Mutational analysis of a minibinder against the UPF0339 protein YegP

Target sequence (YegP): MALGHYEIKKAKNGQYHFNLKASNGEIILSSEMYASKASAENGIASVQSNSPQESQYELKHNTKNEPYFVLKAKNHQVIGVSESYSSPTAAKNGIASVMKNGLSTVIKDLTL

Starting minibinder, 94 residues: SPEREYEREFFEQLDDATVEFRARREAIRAQGRAGSPEGRRMSRVKEVAIRIRLMGPNPADPEALRAPLREIRDLARSLGLDSFVRFGEDMLRR

Here is the predicted structure of the unmutated complex.
Amino acid sequence: MALGHYEIKKAKNGQYHFNLKASNGEIILSSEMYASKASAENGIASVQSNSPQESQYELKHNTKNEPYFVLKAKNHQVIGVSESYSSPTAAKNGIASVMKNGLSTVIKDLTL
Amino acid sequence: SPEREYEREFFEQLDDATVEFRARREAIRAQGRAGSPEGRRMSRVKEVAIRIRLMGPNPADPEALRAPLREIRDLARSLGLDSFVRFGEDMLRR
Repeated sequence: MALGHYEIKKAKNGQYHFNLKASNGEIILSSEMYASKASAENGIASVQSNSPQESQYELKHNTKNEPYFVLKAKNHQVIGVSESYSSPTAAKNGIASVMKNGLSTVIKDLTL
Repeated sequence: SPEREYEREFFEQLDDATVEFRARREAIRAQGRAGSPEGRRMSRVKEVAIRIRLMGPNPADPEALRAPLREIRDLARSLGLDSFVRFGEDMLRR
């Protein structure tokens, strides 16, 4: 039973961010931008601790009324955002995927 | 107001482009080409589009949006994703 992994990346502007990937390589959650790698690593820890809790997800809708979700920390800060999905069922499957894969302890540091 | 109209246009164009993108990604996946160079470029479009949505039309540093807009425009050109090309071009003119 393979879990996905986190990837830490450095953007051209020097800020850091991470993605959570499922085992098939698909990005299932993307973070905000951070000023430091340490802050991005703290963000990963926050996703690891909050992702198992369904109450920390919020469904939102884009201008085409398509669902996407955010994952929030206990302080209500958005710590990750999904792609937009074509249906509520697809979005619910995306949440389930993040609940499972967010537990991963595998972090690939692409900034080295 | 001009600011509200700009914000509306930003999200409407982003969302239009996302619909086109999703249809193309599904076609590539159905053909078993998700791992191809084209499929990997599609995955990068998804990543950049998610980041653009999170940043929004009015980031604290207005220059921060320009690099991801250029990237998604260029990726979209290479993939024939006309709506993302238009989105990138329109937003970069501002």

The site spans several YegP strands and adjoining loops. Binder helix 1 runs along target Asn62–Glu66 and Glu83–Ser86 and reaches Glu26. Helix 2 pairs charges with target Lys9, Glu26 and Glu83 and covers the nonpolar Ile27, Met33 and Val81. All structures are computational predictions, and every outcome is an assessment of the modelled interface, not a measurement. Mutations are in the binder, and each trial is compared with the parent sequence, the best design up to that point.

Trial 1. E71A and S83R alter Glu71 in helix 3 and Ser83 in helix 4, neither in stable contact with YegP. The pair is expected to enhance affinity and is carried forward. The new residues also lack stable contacts, although binder Arg25 gains a salt bridge to target Glu26. Any benefit is presumably indirect.

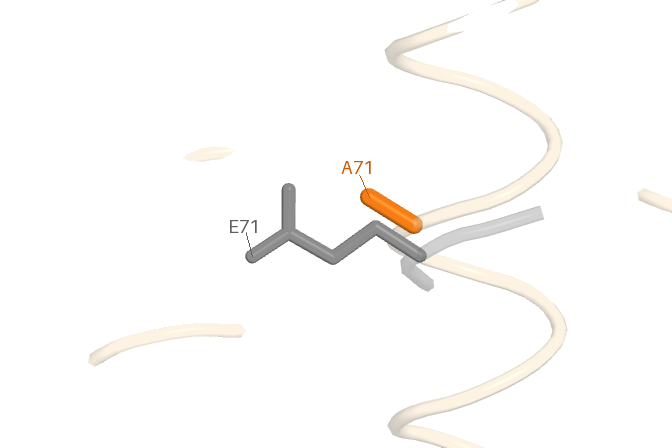
E71A, with no target residue near enough to draw; close-ups show old side chains in gray, new ones in orange and target residues in blue. These views use one predicted model apiece and draw its polar contacts as dashes; only those that persist from model to model count as bonds in the text.

Trial 2. T18V changes a helix 1 threonine that grazes target Ser84. E47R replaces a helix 2 glutamate that forms a salt bridge with target Lys9, hydrogen-bonds to Asn19 and rests against Ile27. The variant is a poorer predicted binder. Val18 still grazes Ser84, while Arg47 lies against Asn19 and Ile27 with its positive charge near Lys9. Exchanging attraction for repulsion is the likely cost.

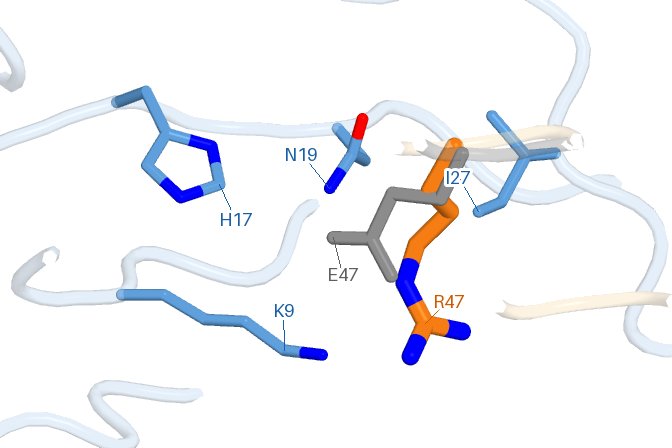
E47R with target Lys9, His17, Asn19 and Ile27.

Trial 3. D15S and L54R are introduced together. In helix 1, Asp15 hydrogen-bonds to target Thr63, including its backbone, and contacts Asn62 and Lys64; in helix 2, Leu54 covers target Ser31, Glu32 and Val81. The mutations are expected to reduce affinity sharply. No reliable binding mode emerges. Serine may be too short to hold the Thr63 loop, and arginine may suit the surface around Val81 poorly.

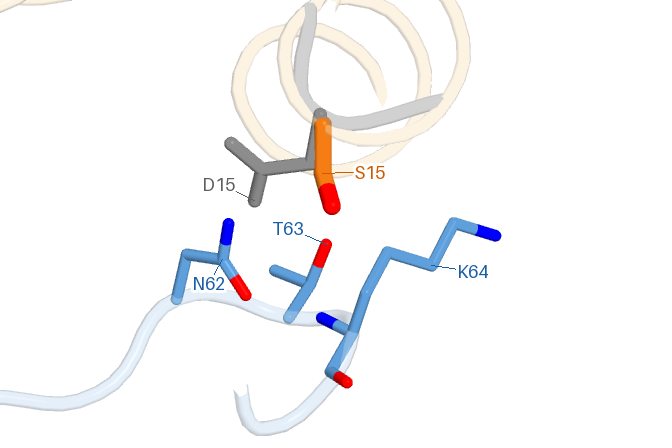
D15S overlaid on the parent complex, with target Asn62, Thr63 and Lys64.

Trial 4. R29A and E47W replace two salt-bridging residues, helix 1 Arg29 opposite target Glu26 and Glu47 opposite target Lys9. This combination is expected to hurt considerably. Ala29 has no lasting contact, whereas Trp47 lies against target His17, Asn19 and Ile27 and retains a hydrogen bond to Asn19. Aromatic packing apparently cannot make up for losing both charge pairs.

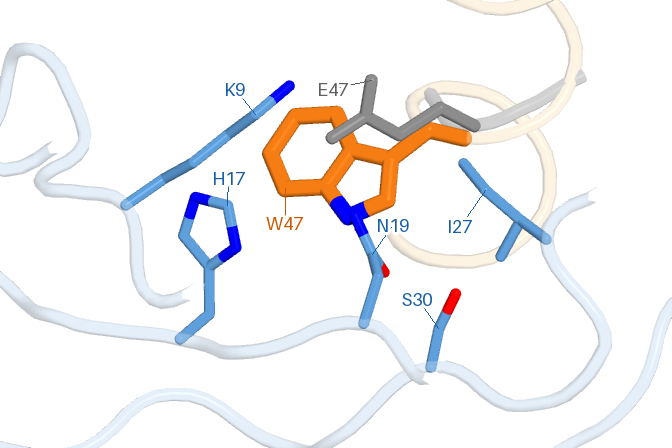
E47W with target Lys9, His17, Asn19, Ile27 and Ser30.

Trial 5. D15E lengthens the side chain bonded to target Thr63, and R25P replaces a helix 1 arginine paired with target Glu26. The result is a much poorer predicted binder, with no dependable placement on YegP. Proline lacks a backbone amide hydrogen and probably distorts the helix, while glutamate may overreach the hydrogen bonds that aspartate makes.

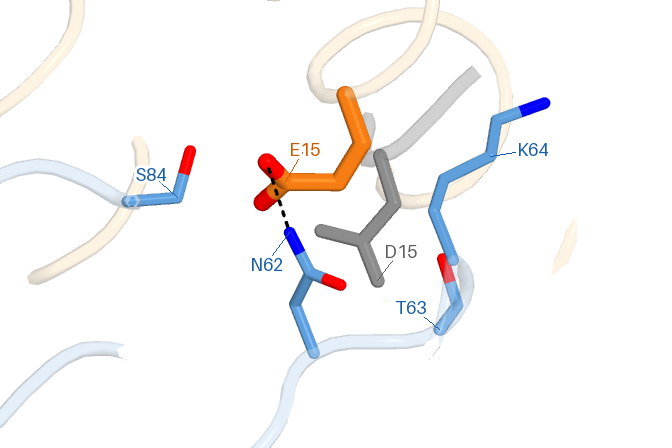
D15E beside target Asn62, Thr63, Lys64 and Ser84.

Trial 6. R29K alters another partner of target Glu26, and R53H changes a helix 2 arginine resting on target Tyr68. Together they are expected to reduce affinity greatly. The binder adopts a different orientation, in which Lys29 has no stable partner and His53 contacts target Met1 and Asn24 and hydrogen-bonds to Ser23. The reach of the arginines may help maintain the original arrangement, but their roles cannot be separated.

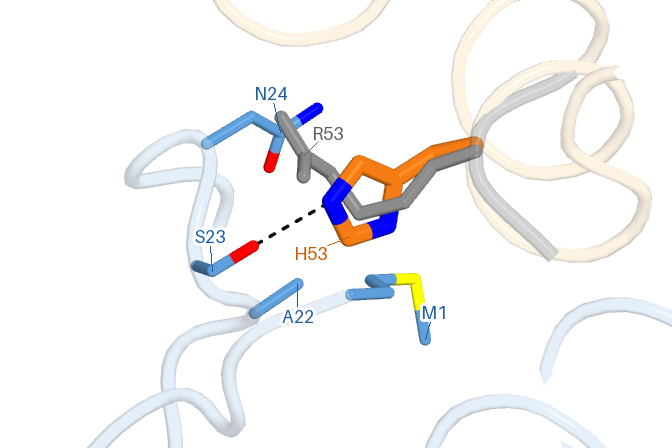
R53H with target Met1, Ala22, Ser23 and Asn24, the parent binder overlaid on the variant.

Trial 7. V19A and R22Q both fall in helix 1. Val19 leans on target Lys64, while Arg22 forms a salt bridge with target Glu66, hydrogen-bonds to the Ser84 backbone and lies along Tyr85 and Ser86. The pair is expected to hurt severely, and the complex cannot be modelled with confidence. Neutral glutamine cannot form the salt bridge, and alanine offers less packing surface, so both may contribute.

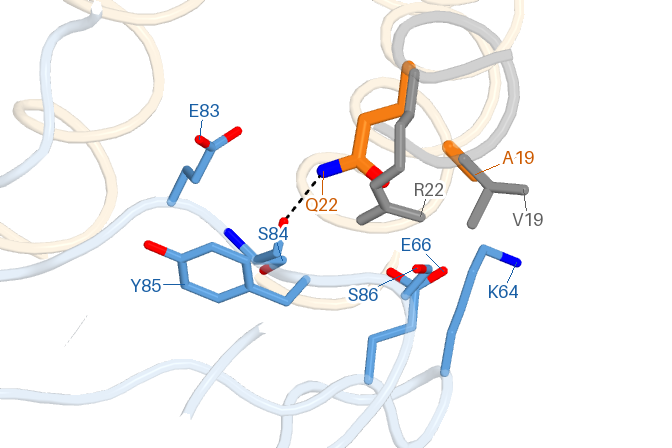
R22Q and V19A with target Lys64, Glu66 and Glu83–Ser86.

Trial 8. E12D shortens a helix 1 glutamate that touches target Thr63, and E47R reverses the charge paired with target Lys9. A far poorer predicted binder results. Its position on YegP is uncertain. The loss exceeds that in trial 2, suggesting that shortening Glu12 compounds the repulsion at Lys9.

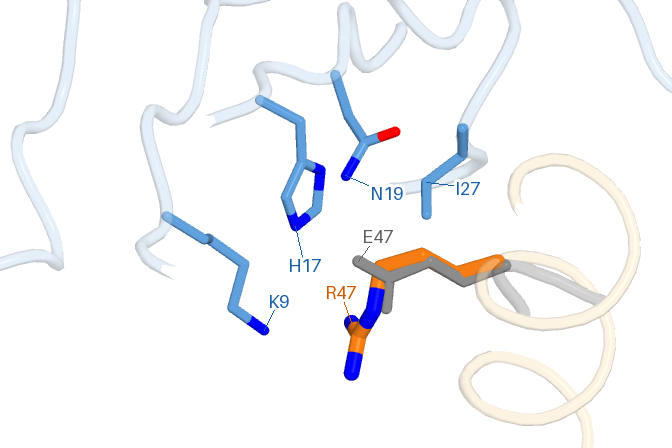
E47R beside target Lys9, His17, Asn19 and Ile27.

Trial 9. R22Y replaces the partner of target Glu66, and R44Y replaces a helix 2 arginine whose positive charge sits near target Lys9. The tyrosines are expected to reduce affinity substantially. No convincing complex is obtained. Any relief of repulsion at position 44 is plausibly outweighed by removal of the Arg22 interactions.

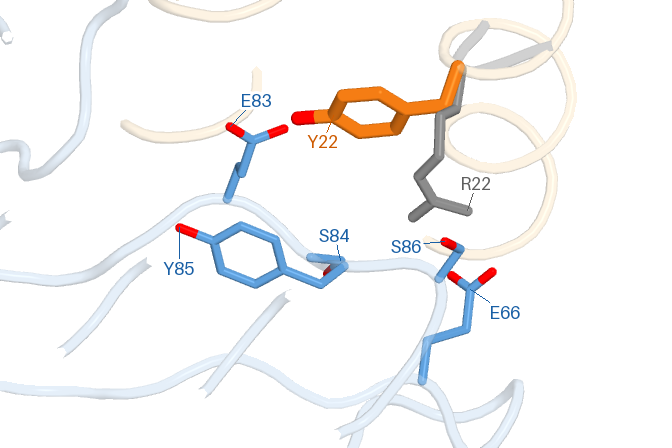
R22Y overlaid on the parent complex, with target Glu66 and Glu83–Ser86.

Trial 10. E12A truncates the side chain against target Thr63, and E47R again replaces the partner of target Lys9. These mutations are expected to hurt greatly, leaving the binding mode unresolved. As in trial 8, a weaker Thr63 contact may add to the charge clash, although position 12 is not tested alone.

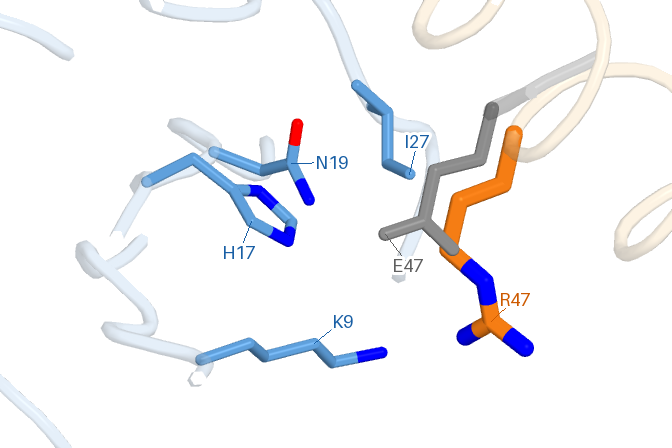
E47R and the surrounding target Lys9, His17, Asn19 and Ile27.

Trial 11. T18V, at the residue grazing target Ser84, is combined with A64L in helix 3, where alanine makes no stable contact. The variant is a better predicted binder and becomes the parent sequence. Val18 still only brushes Ser84, and Leu64 just reaches target Asn13 and Gln15. Extra surface at the rim may help, but such light contacts do not fully explain the gain.

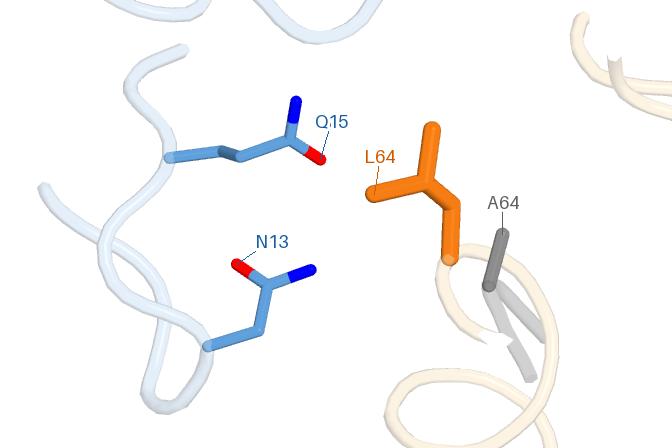
A64L with target Asn13 and Gln15.

Trial 12. F11N changes a helix 1 residue in marginal contact with target Thr63. R51T replaces a helix 2 arginine that lies across target His17 and Met33, hydrogen-bonding to His17 and the Ser31 backbone. The pair is expected to reduce affinity markedly. Asn11 remains marginal, and Thr51 scarcely reaches His17 or Met33. Binder Arg25 gains a salt bridge to target Glu83, but binder Asp15 loses packing with Lys64, as does Ile50 with target Val81 and Ser82. The missing Arg51 network is the likeliest cause.

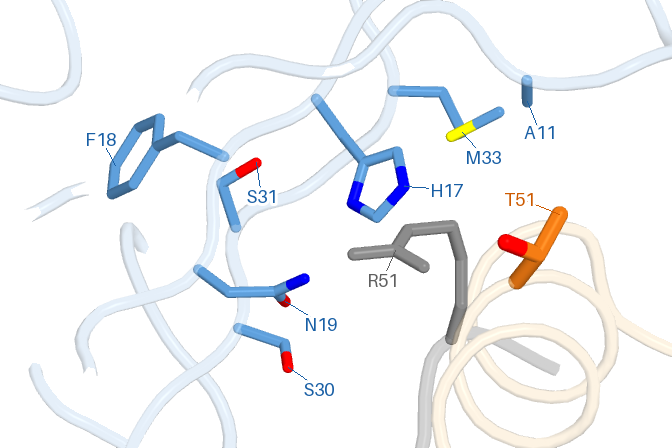
R51T with target residues including His17, Ser31 and Met33.

Trial 13. R22E and R29Y replace the arginines paired with target Glu66 and Glu26, respectively. This variant is a much poorer predicted binder and cannot be placed reliably. Glutamate at position 22 would probably repel Glu66, and tyrosine offers Glu26 no complementary charge.

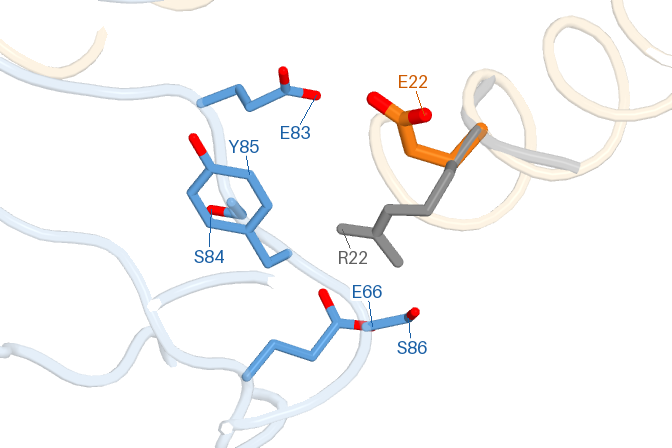
R22E overlaid on the parent complex, with target Glu66 and Glu83–Ser86.

Trial 14. A67E and P68K change adjacent helix 3 residues that have no persistent target contact. They are expected to help, and both enter the parent sequence. Glu67 lies against target Lys12 and forms a salt bridge with it, while Lys68 has no stable partner. Binder Asp61 gains a hydrogen bond to target Asn13, Leu64 meets target Ala11, and Arg25 pairs with target Glu83. Binder Arg29, Glu47 and Ile50 lose packing against target Glu26, Asn19 and Val81, respectively. The extended interface probably outweighs these losses, and removing proline may also steady the helix.

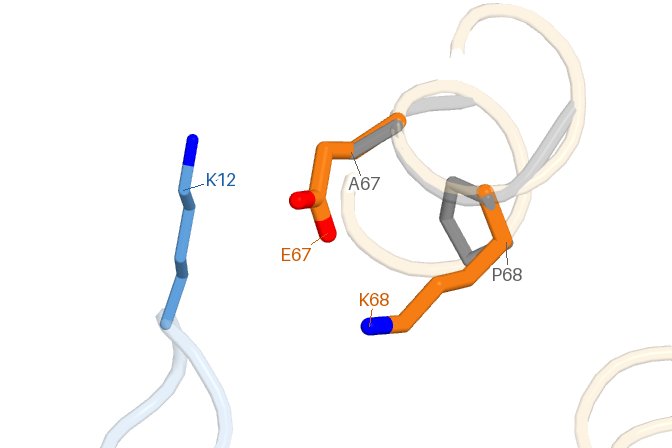
A67E and P68K with target Lys12, the parent binder overlaid on the variant.

Trial 15. K46R and L54S alter helix 2. Lys46 bridges target Glu26 and Glu83, hydrogen-bonds to the Ile27 backbone and fits against Ile27 and Glu83; Leu54 covers target Val81. The mutations are expected to hurt substantially. Arg46 keeps the polar interactions but not the packing, while Ser54 contacts target Ser30 and Val81 and hydrogen-bonds to the Ser31 backbone. Binder Arg53 meets target Tyr68 and Arg44 no longer crowds target Lys9, but Glu12 and Arg25 lose target Thr63 and Glu83, respectively. Preserving charge appears insufficient when shape and nonpolar surface change.

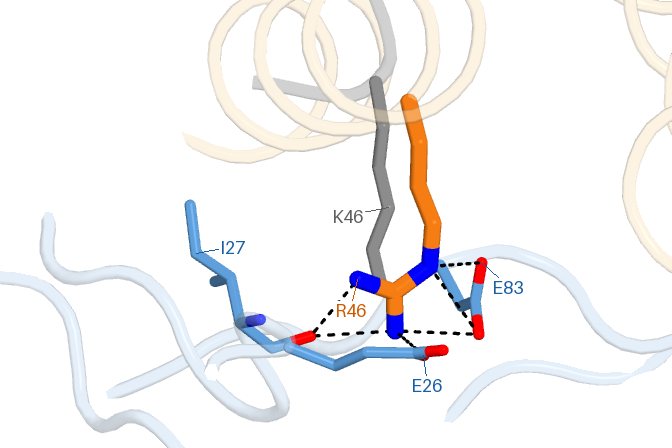
K46R with target Glu26, Ile27 and Glu83.

Trial 16. K46T replaces the lysine between target Glu26 and Glu83, and R51E replaces the arginine engaging target His17, Ser31 and Met33. The pair is expected to reduce affinity steeply, and no trustworthy complex is predicted. Removing two positive anchors and their hydrogen bonds likely leaves helix 2 poorly matched to the site.

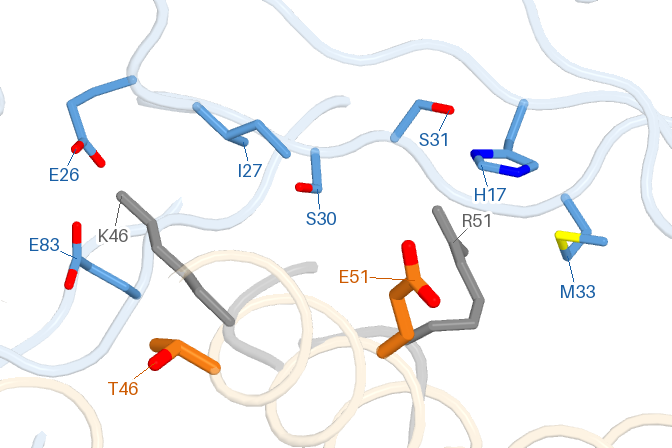
R51E and K46T overlaid on the parent complex, with target residues including His17, Glu26, Met33 and Glu83.

The best design is that of trial 14, which carries T18V, A64L, A67E, P68K, E71A and S83R and is a far better predicted binder than the starting sequence.

Final sequence: SPEREYEREFFEQLDDAVVEFRARREAIRAQGRAGSPEGRRMSRVKEVAIRIRLMGPNPADPELLREKLRAIRDLARSLGLDRFVRFGEDMLRR

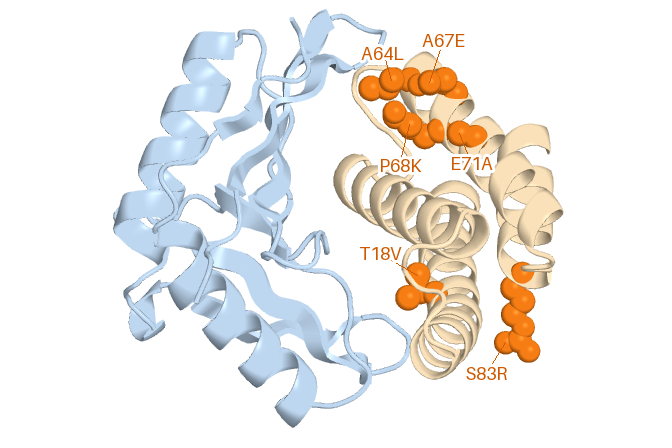
The final complex, with YegP in pale blue, the binder in pale orange and side chains that differ from the start as orange spheres.

The predictions favor preserving the charge pattern of helices 1 and 2. The binder's long basic side chains serve the target's acidic residues: Arg22 for Glu66, Arg25 for Glu83, Arg29 for Glu26, and Lys46 for both Glu26 and Glu83. An acid at binder position 47 suits target Lys9, while binder Glu12, Asp15 and Asp16 engage the target's Thr63–Lys64 loop. Binder Arg51 supplies reach and hydrogen bonds near target His17, and nonpolar Ile50 and Leu54 cover target Glu83 and Val81. At the rim, the favored design adds Leu64 beside target Ala11 and Glu67 opposite target Lys12.

The predictions disfavor reversing charges at binder positions 22, 47 and 51, shortening the anchoring side chains, and placing proline within helix 1. Even conservative exchanges at positions 12, 15, 29 and 46 occur only in much poorer predicted binders. Because every trial combines two mutations, these preferences for individual positions remain inferences.